# Mutating a minibinder against an Actinomycetota nucleotidyl transferase domain

The binder covered a surface built from helices, strands and loops, where exposed aliphatic and aromatic side chains lay among charged ones. That surface belonged to a polymerase nucleotidyl transferase domain-containing protein from Actinomycetota, and the sequence used may be one domain of it. The minibinder had 66 residues and met the target with two helices and the loop between them. All structures and outcomes here were computed, so each label reflects a predicted interface and no measured affinity.

Target sequence: MATAAEASLTEDERRVVGRLVELMQERFGGRLRSVWLYGSRARSERPGPESDIDLLTIADPDEGTDDGLTAILLVDQAAQELGVERPLVSIKAYDPGWLESRRQIDSFFIRDVDRDKVVLYGEP

Starting binder: NPIIYILMRIIYYLYRERQREEFAYDDYYYRRRRYDEAEYEEYREREREYNRLIDPLVSILYELLQ

Structure prediction before any mutation:
């Protein structure tokens, strides 16, 4: 919570993100490697209009699952459980192999994430 | 439920298009070996446009699955 509290999130947004991470741990179990906050919210910048909360999830692959859709539906569940307005959230979900391949080509996206990220769960 | 199926296909389509935007800058950067912050932000903004379409559709899907 200390790192999430340093991000550009309102109190309700912090509550939703915190609950979301708990739900991801429950749903993905041991497959879940990391959840990172990145982008302008992680940089503690003043958010622009319609700024979303950017999350990158790394999970071991599980054939026949759509980890991105699973995770984004948990945003709705978290907001409903807490009785707060659903925030705009962008979730990308990829496996460790994808992450390794993007780092090997010096992906600008991954460098940008690594520079600013707030680790909400798991490995940096 | 055919409505759930159609909605999921629309959401999958939008996710795929968003993914194309996120990879497009890395391919551009990799080929050119140059960073342009304004151009990167244009790609990021296009991703956000897709996210603004996706989130309401996900909320509808969530309600239908209850």
């Amino acid at each position: 919570m200390a790192t999430a509290a340093e991000a550009s999130l309102t109190e309700d947004e912090r509550r939703v993100v915190g609950r979301l991470v708990e739900l991801m741990q429950e749903r993905f179990g041991g497959r879940l490697r990391s959840v990172w906050l990145y982008g302008s919210r992680a940089r503690s910048e003043r958010p622009g209009p319609e700024s979303d909360i950017d999350l990158l999830t790394i999970a071991d692959p599980d054939e026949g699952t759509d980890d991105g859709l699973t995770a984004i539906l948990l945003v709705d569940q978290a907001a409903q459980e807490l009785g707060v307005e659903r925030p705009l959230v962008s979730i990308k979900a990829y496996d460790p192999g994808w992450l390794e391949s993007r780092r090997q080509i010096d992906s600008f996206f991954i460098r940008d994430v690594d520079r600013d990220k707030v680790v909400l769960y798991g490995e940096p | 439920n055919p409505i759930i199926y159609i909605l999921m296909r629309i959401i999958y389509y939008l996710y795929r298009e968003r993914q194309r935007e996120e990879f497009a800058y890395d391919d551009y950067y990799y080929r050119r070996r140059r960073y342009d912050e304004a151009e990167y932000e244009e790609y990021r903004e296009r991703e956000r446009e897709y996210n603004r379409l996706i989130d309401p559709l996900v909320s509808i899907l969530y309600e239908l699955l209850q």

Each mutant changed one binder residue in the best design so far, initially the starting binder, and was compared with that design.

Mutant 1. N51A, in the binder's second helix, brought a large predicted loss. The asparagine had hydrogen-bonded to target D52 and S90 and rested against S90, whereas alanine hardly reached either. Several more distant contacts also disappeared. A methyl group was probably too small, and too nonpolar, to serve this site.

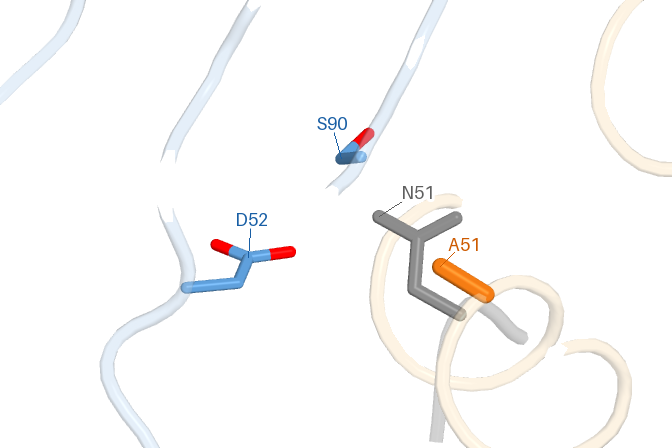
N51A beside target D52 and S90, with the old side chain gray, the new one orange and target residues blue, as in all the close-ups. In every panel, a dashed line is a polar contact in that particular model; the description keeps to bonds found in a majority of the models.

Mutant 2. Y29W, in the first helix, was predicted to be deleterious. The tyrosine had lain against target F108, and tryptophan kept that contact while also reaching target D106. The contacts did not explain the loss, although the larger ring may have been awkward to fit beside this target loop.

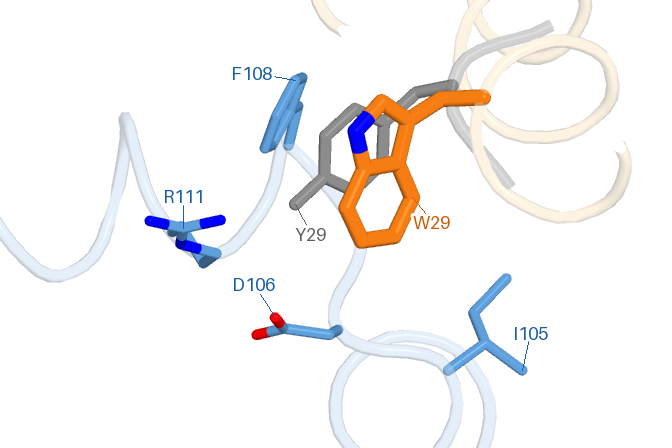
Y29W with target I105, D106, F108 and R111.

Mutant 3. L61Y, near the end of the second helix, was predicted to be strongly deleterious. Both side chains touched target L73, but in the mutant the distant binder Y25 lost its packing on target F108, and binder D26 its packing on target S107. A bulky, rigid ring in place of leucine may have shifted how the whole binder sat.

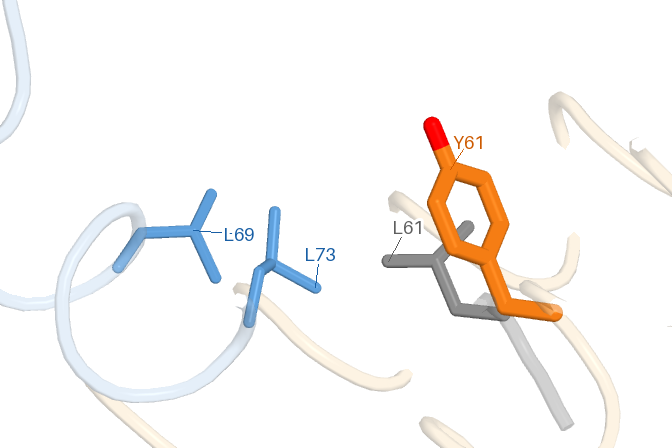
L61Y with target L69 and L73.

Mutant 4. R44Q, in the second helix, was predicted to be neutral. Arginine had formed a salt bridge with target D54 while lying close to the positive target K92, and glutamine made no lasting contact. Losing an attraction and a repulsion together may have balanced out.

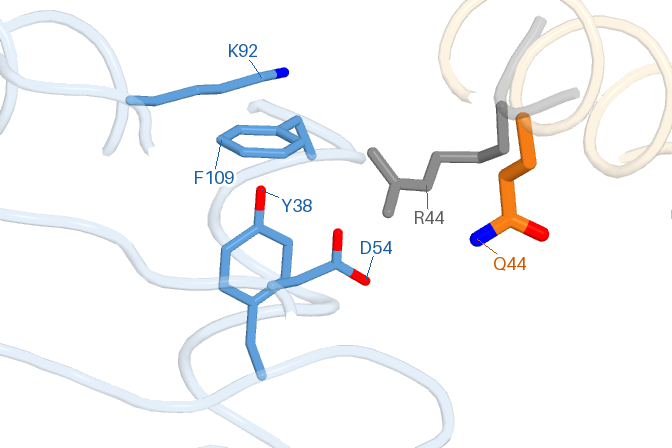
R44Q with target Y38, D54, K92 and F109.

Mutant 5. Y30R, in the first helix, made no appreciable predicted difference. Arginine leaned on target I105 just as tyrosine had. The hydrocarbon part of its long side chain apparently did as well as a ring for this contact.

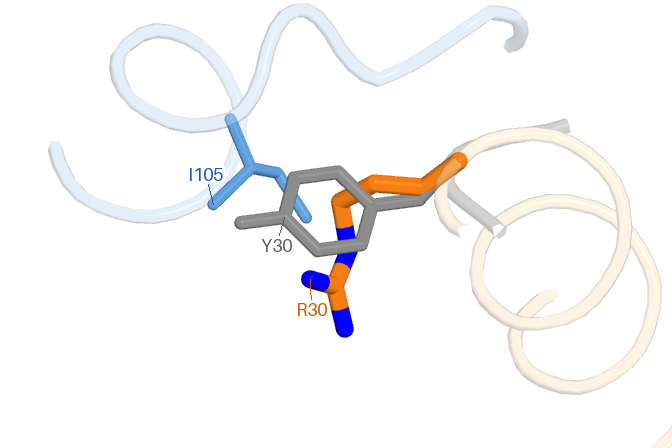
Y30R with target I105.

Mutant 6. N51T gave a predicted gain and was carried forward. Threonine gave up the asparagine's hydrogen bonds to target D52 and S90, but packed against both S90 and target L88. Elsewhere, binder Y15 gained hydrogen bonds to the backbone of target I91 and A93, and binder R18 to target S90. Threonine's branched side chain may have filled the site in a way alanine could not, helping the binder settle along the target strand.

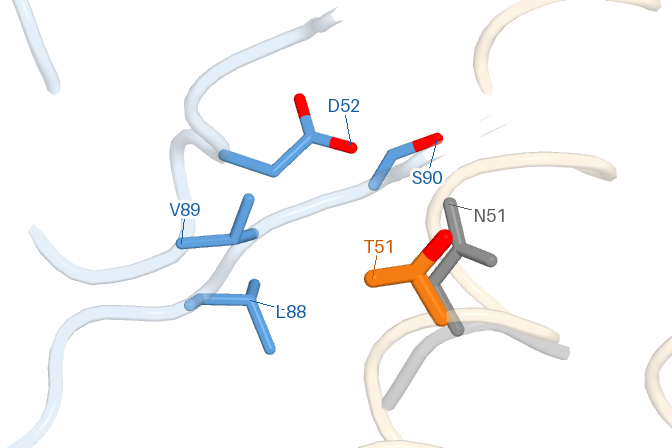
N51T with target D52, L88, V89 and S90.

Mutant 7. Y25A, in the first helix, produced a predicted loss. The tyrosine ring had rested on target F108, which alanine no longer engaged. Nearby, binder E22 came away from target F109 and binder F23 from target W98. The ring probably both covered an exposed aromatic residue and steadied this part of the helix against the target.

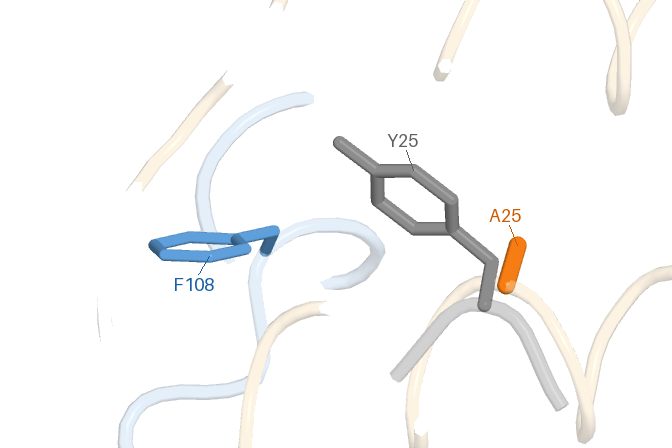
Y25A with target F108.

Mutant 8. For E22R, in the first helix, the predicted loss was large. Glutamate had made a salt bridge with target K92, hydrogen-bonded to target Y94 and touched target F109. Arginine kept only the F109 contact, and binder R44 lost its salt bridge with target D54. Replacing a partner for the lysine with another positive charge was the likely cause.

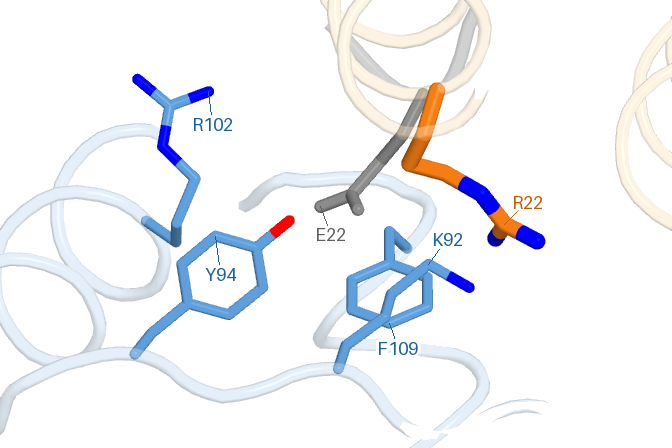
E22R with target K92, Y94, R102 and F109.

Mutant 9. E47R, in the second helix, was also predicted to be strongly deleterious. This glutamate had likewise formed a salt bridge with target K92. The mutant could not be placed on the target with confidence, so its contacts were unknown. Repulsion from the lysine was a plausible explanation, but an uncertain one.

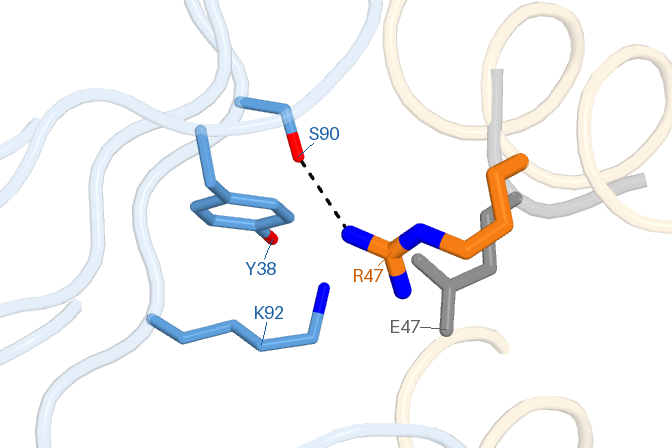
E47R with target Y38, S90 and K92.

Mutant 10. F23M, in the first helix, came out neutral in the prediction. Phenylalanine had packed against target W98, whereas the flexible methionine lay along target R102. A few other contacts lapsed, including that of binder Y25 with target F108, yet ring-to-ring packing at position 23 appeared dispensable.

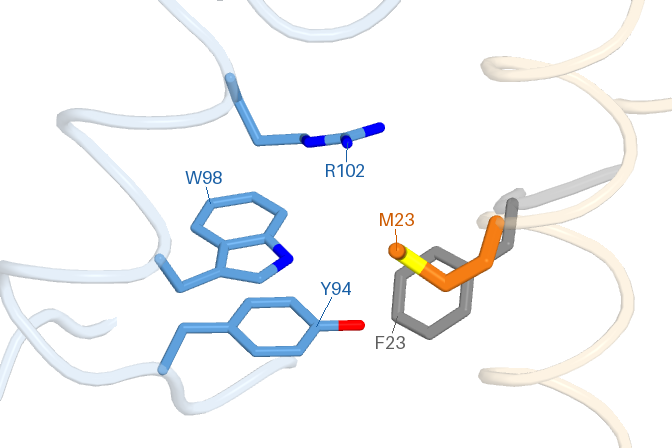
F23M with target Y94, W98 and R102.

Mutant 11. I54Y, in the second helix, caused a large predicted loss. Isoleucine had only grazed target I72, and tyrosine made full contact with it. However, binder Y15 lost its hydrogen bonds to the target backbone at I91 and A93, and binder Y25 left target F108. The ring may have acted as a wedge, adding local contact at the expense of the wider fit.

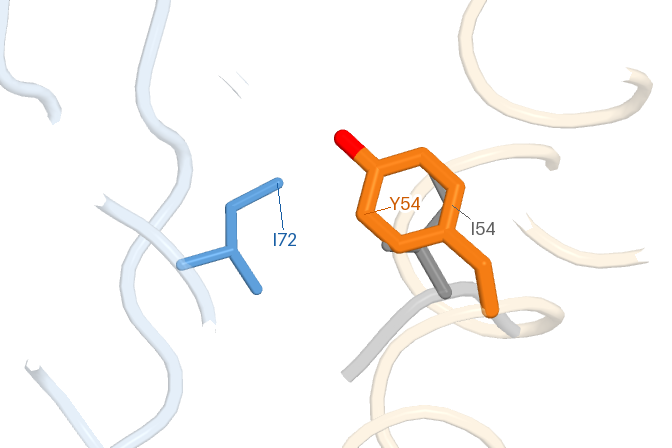
I54Y with target I72.

Mutant 12. F23H was predicted to be neutral. Histidine replaced the phenylalanine's packing on target W98 with a hydrogen bond to the same residue. Together with the methionine result, this suggested a permissive position that accepted polar as well as nonpolar side chains.

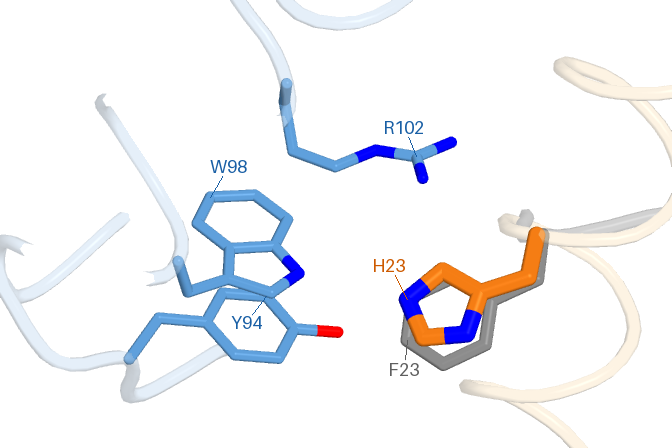
F23H with target Y94, W98 and R102.

Mutant 13. T51D was predicted to be highly deleterious. Aspartate touched and hydrogen-bonded to target S90, but it lost the threonine's packing on target L88 and put a negative charge beside target D52. Binder D26 also lost its hold on the backbone of target F108 and F109. Since the similarly sized asparagine had been tolerated here, charge repulsion was the likeliest cause.

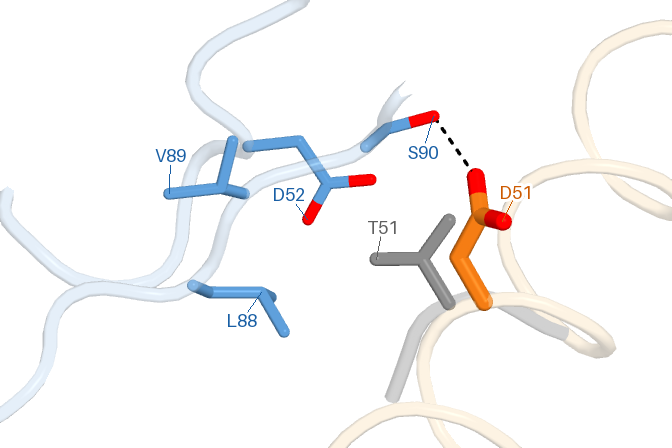
T51D with target D52, L88, V89 and S90.

Mutant 14. D55G, in the second helix, led to a predicted loss. Aspartate had packed against target R86 and L88, formed a salt bridge with R86 and hydrogen-bonded to the backbone of target V89. Glycine retained only a faint contact with R86. Removing the side chain probably left this target segment poorly held, and glycine also tends to destabilize helices.

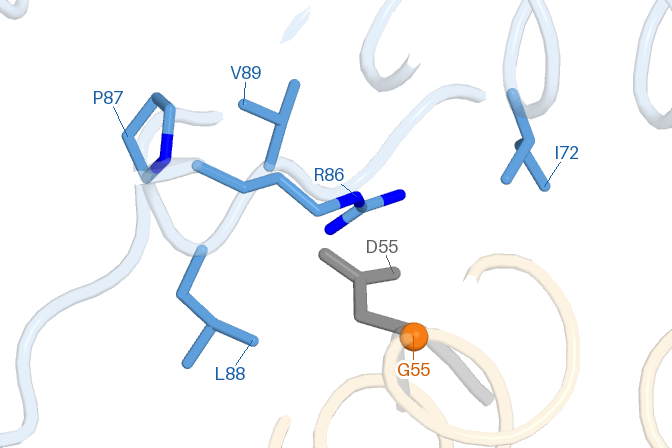
D55G with target I72, R86, P87, L88 and V89.

Mutant 15. D55N was predicted to be beneficial and joined N51T in the best design so far. Asparagine kept the packing on target R86 and L88 and the bond to the backbone of target V89, while a hydrogen bond to R86 replaced the salt bridge. Binder T51 now packed against and hydrogen-bonded to target D52, although binder Y15 lost its bonds to the target backbone. Taken with the glycine result, this suggested that shape and hydrogen bonding mattered more here than charge. A neutral amide may also have been cheaper to bury than a carboxylate.

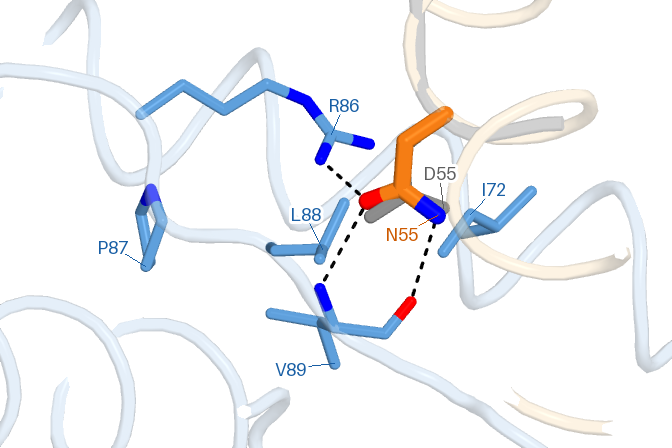
D55N with target I72, R86, P87, L88 and V89.

Mutant 16. E22Q left the predicted outcome essentially unchanged. Glutamine hydrogen-bonded to target K92 where glutamate had made a salt bridge, and it touched target F109 in place of Y94. Given the earlier arginine result, the position seemed to need a side chain that could accept a hydrogen bond from the lysine, with the negative charge optional.

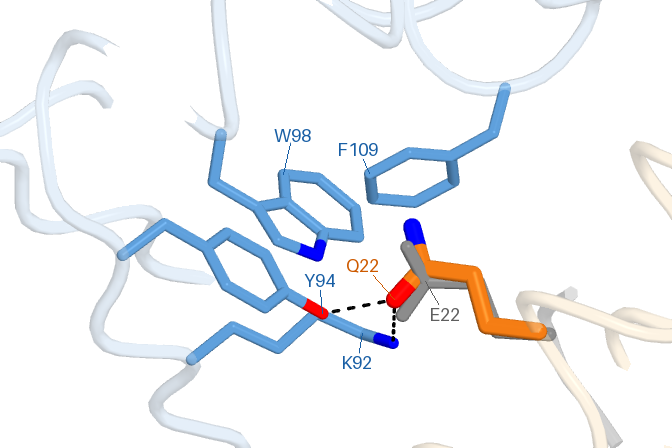
E22Q with target K92, Y94, W98 and F109.

Mutant 17. Y29K was neutral by prediction. The tyrosine had packed on target F108 and, in this design, hydrogen-bonded to target R111, while lysine formed no persistent contact. Binder Y40 also left F108, but binder D26 and Y43 gained packing on target F109, perhaps in compensation. Position 29 thus appeared to tolerate losing its ring better than enlarging it, though tryptophan had been tried on an earlier design.

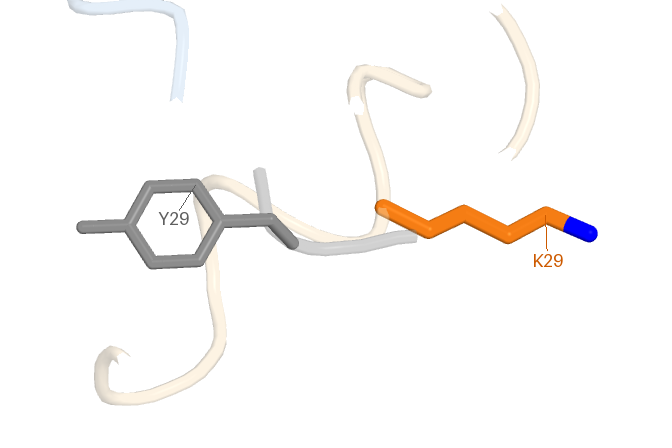
Y29K, with the old binder laid onto the new pose and no target residue near enough to be drawn.

Mutant 18. D26V, in the first helix, was predicted to be deleterious. Aspartate had formed a salt bridge with target R102 and hydrogen bonds to target S107 and the backbone of target F108 and F109. Valine merely rested against R102. Binder E22 took up a salt bridge with that arginine, but this apparently could not replace a carboxylate anchored to the target backbone.

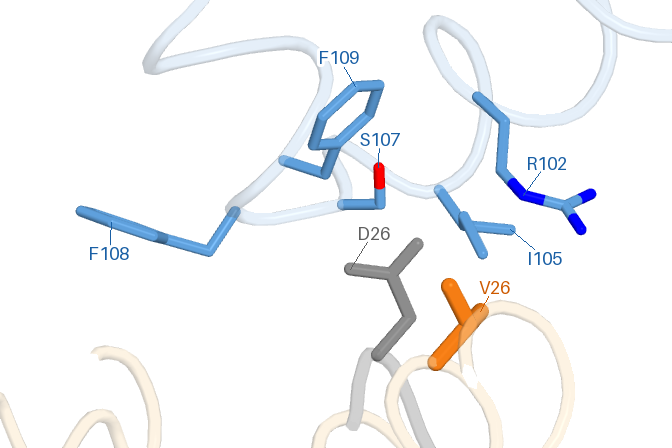
D26V with target R102, I105, S107, F108 and F109.

Mutant 19. R18L, in the first helix, resulted in a predicted loss. Arginine had hydrogen-bonded to target S90 and the backbone of target I91, despite lying near the positive target K92. Leucine just brushed K92, and binder T51 lost its hydrogen bond to target D52. The bonds to the strand were probably worth more than the relief of charge repulsion.

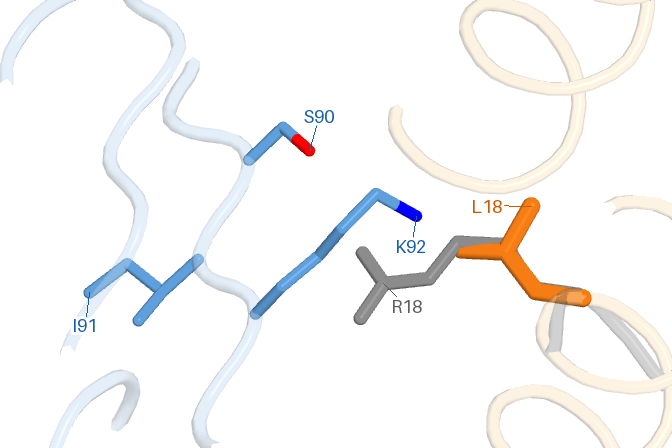
R18L with target S90, I91 and K92.

The best design overall carried N51T and D55N, one helical turn apart. It showed a large predicted gain over the starting binder, and its interface was modelled with confidence.

Final binder: NPIIYILMRIIYYLYRERQREEFAYDDYYYRRRRYDEAEYEEYREREREYTRLINPLVSILYELLQ

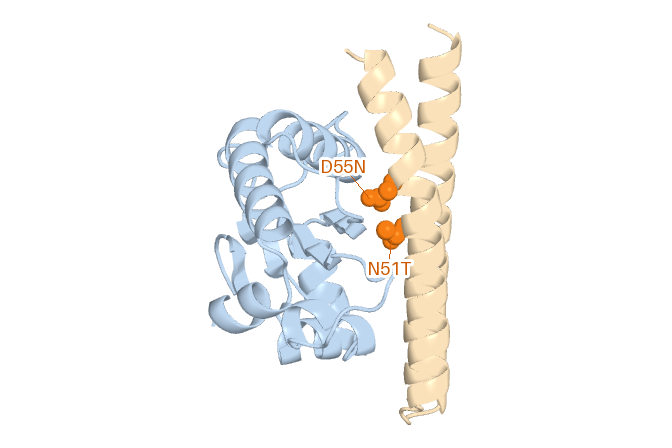
The final complex, with the target pale blue, the binder pale orange and the side chains that differ from the start shown as orange spheres.

## What the predictions favored on this target

Along the target segment from R86 to I91, the predictions favored compact, neutral, polar side chains on the second helix and a long hydrogen-bond donor on the first. Threonine did best at binder position 51, against target D52, L88 and S90, where alanine and aspartate both fared very poorly. Asparagine did best at 55, holding target R86 and the V89 backbone, where glycine was a predicted loss. Arginine was preferred to leucine at 18.

Around target K92, the predictions favored hydrogen-bond acceptors: glutamate or glutamine at binder position 22 and glutamate at 47. Arginine was strongly disfavored at both. At the target stretch from R102 to F109, they favored aspartate at binder position 26 to engage the backbone, and tyrosine at 25 to cover F108.

On the target helix bearing I72 and L73, the predictions favored keeping the aliphatic binder residues I54 and L61, since tyrosine at either brought a large predicted loss. Binder V58, S59, Y62 and L65 also contacted this helix, and binder Y35 and Y40 contacted target F108, but none was mutated, so their importance remained untested.

Binder positions 23, 30 and 44 accepted the substitutions tried, and 29 accepted lysine but not tryptophan. Overall, the predictions favored preserving the hydrogen bonds that binder positions 18, 26 and 55 made to the target backbone, and avoiding larger rings at 29, 54 and 61, new positive charge facing target K92, and negative charge beside target D52.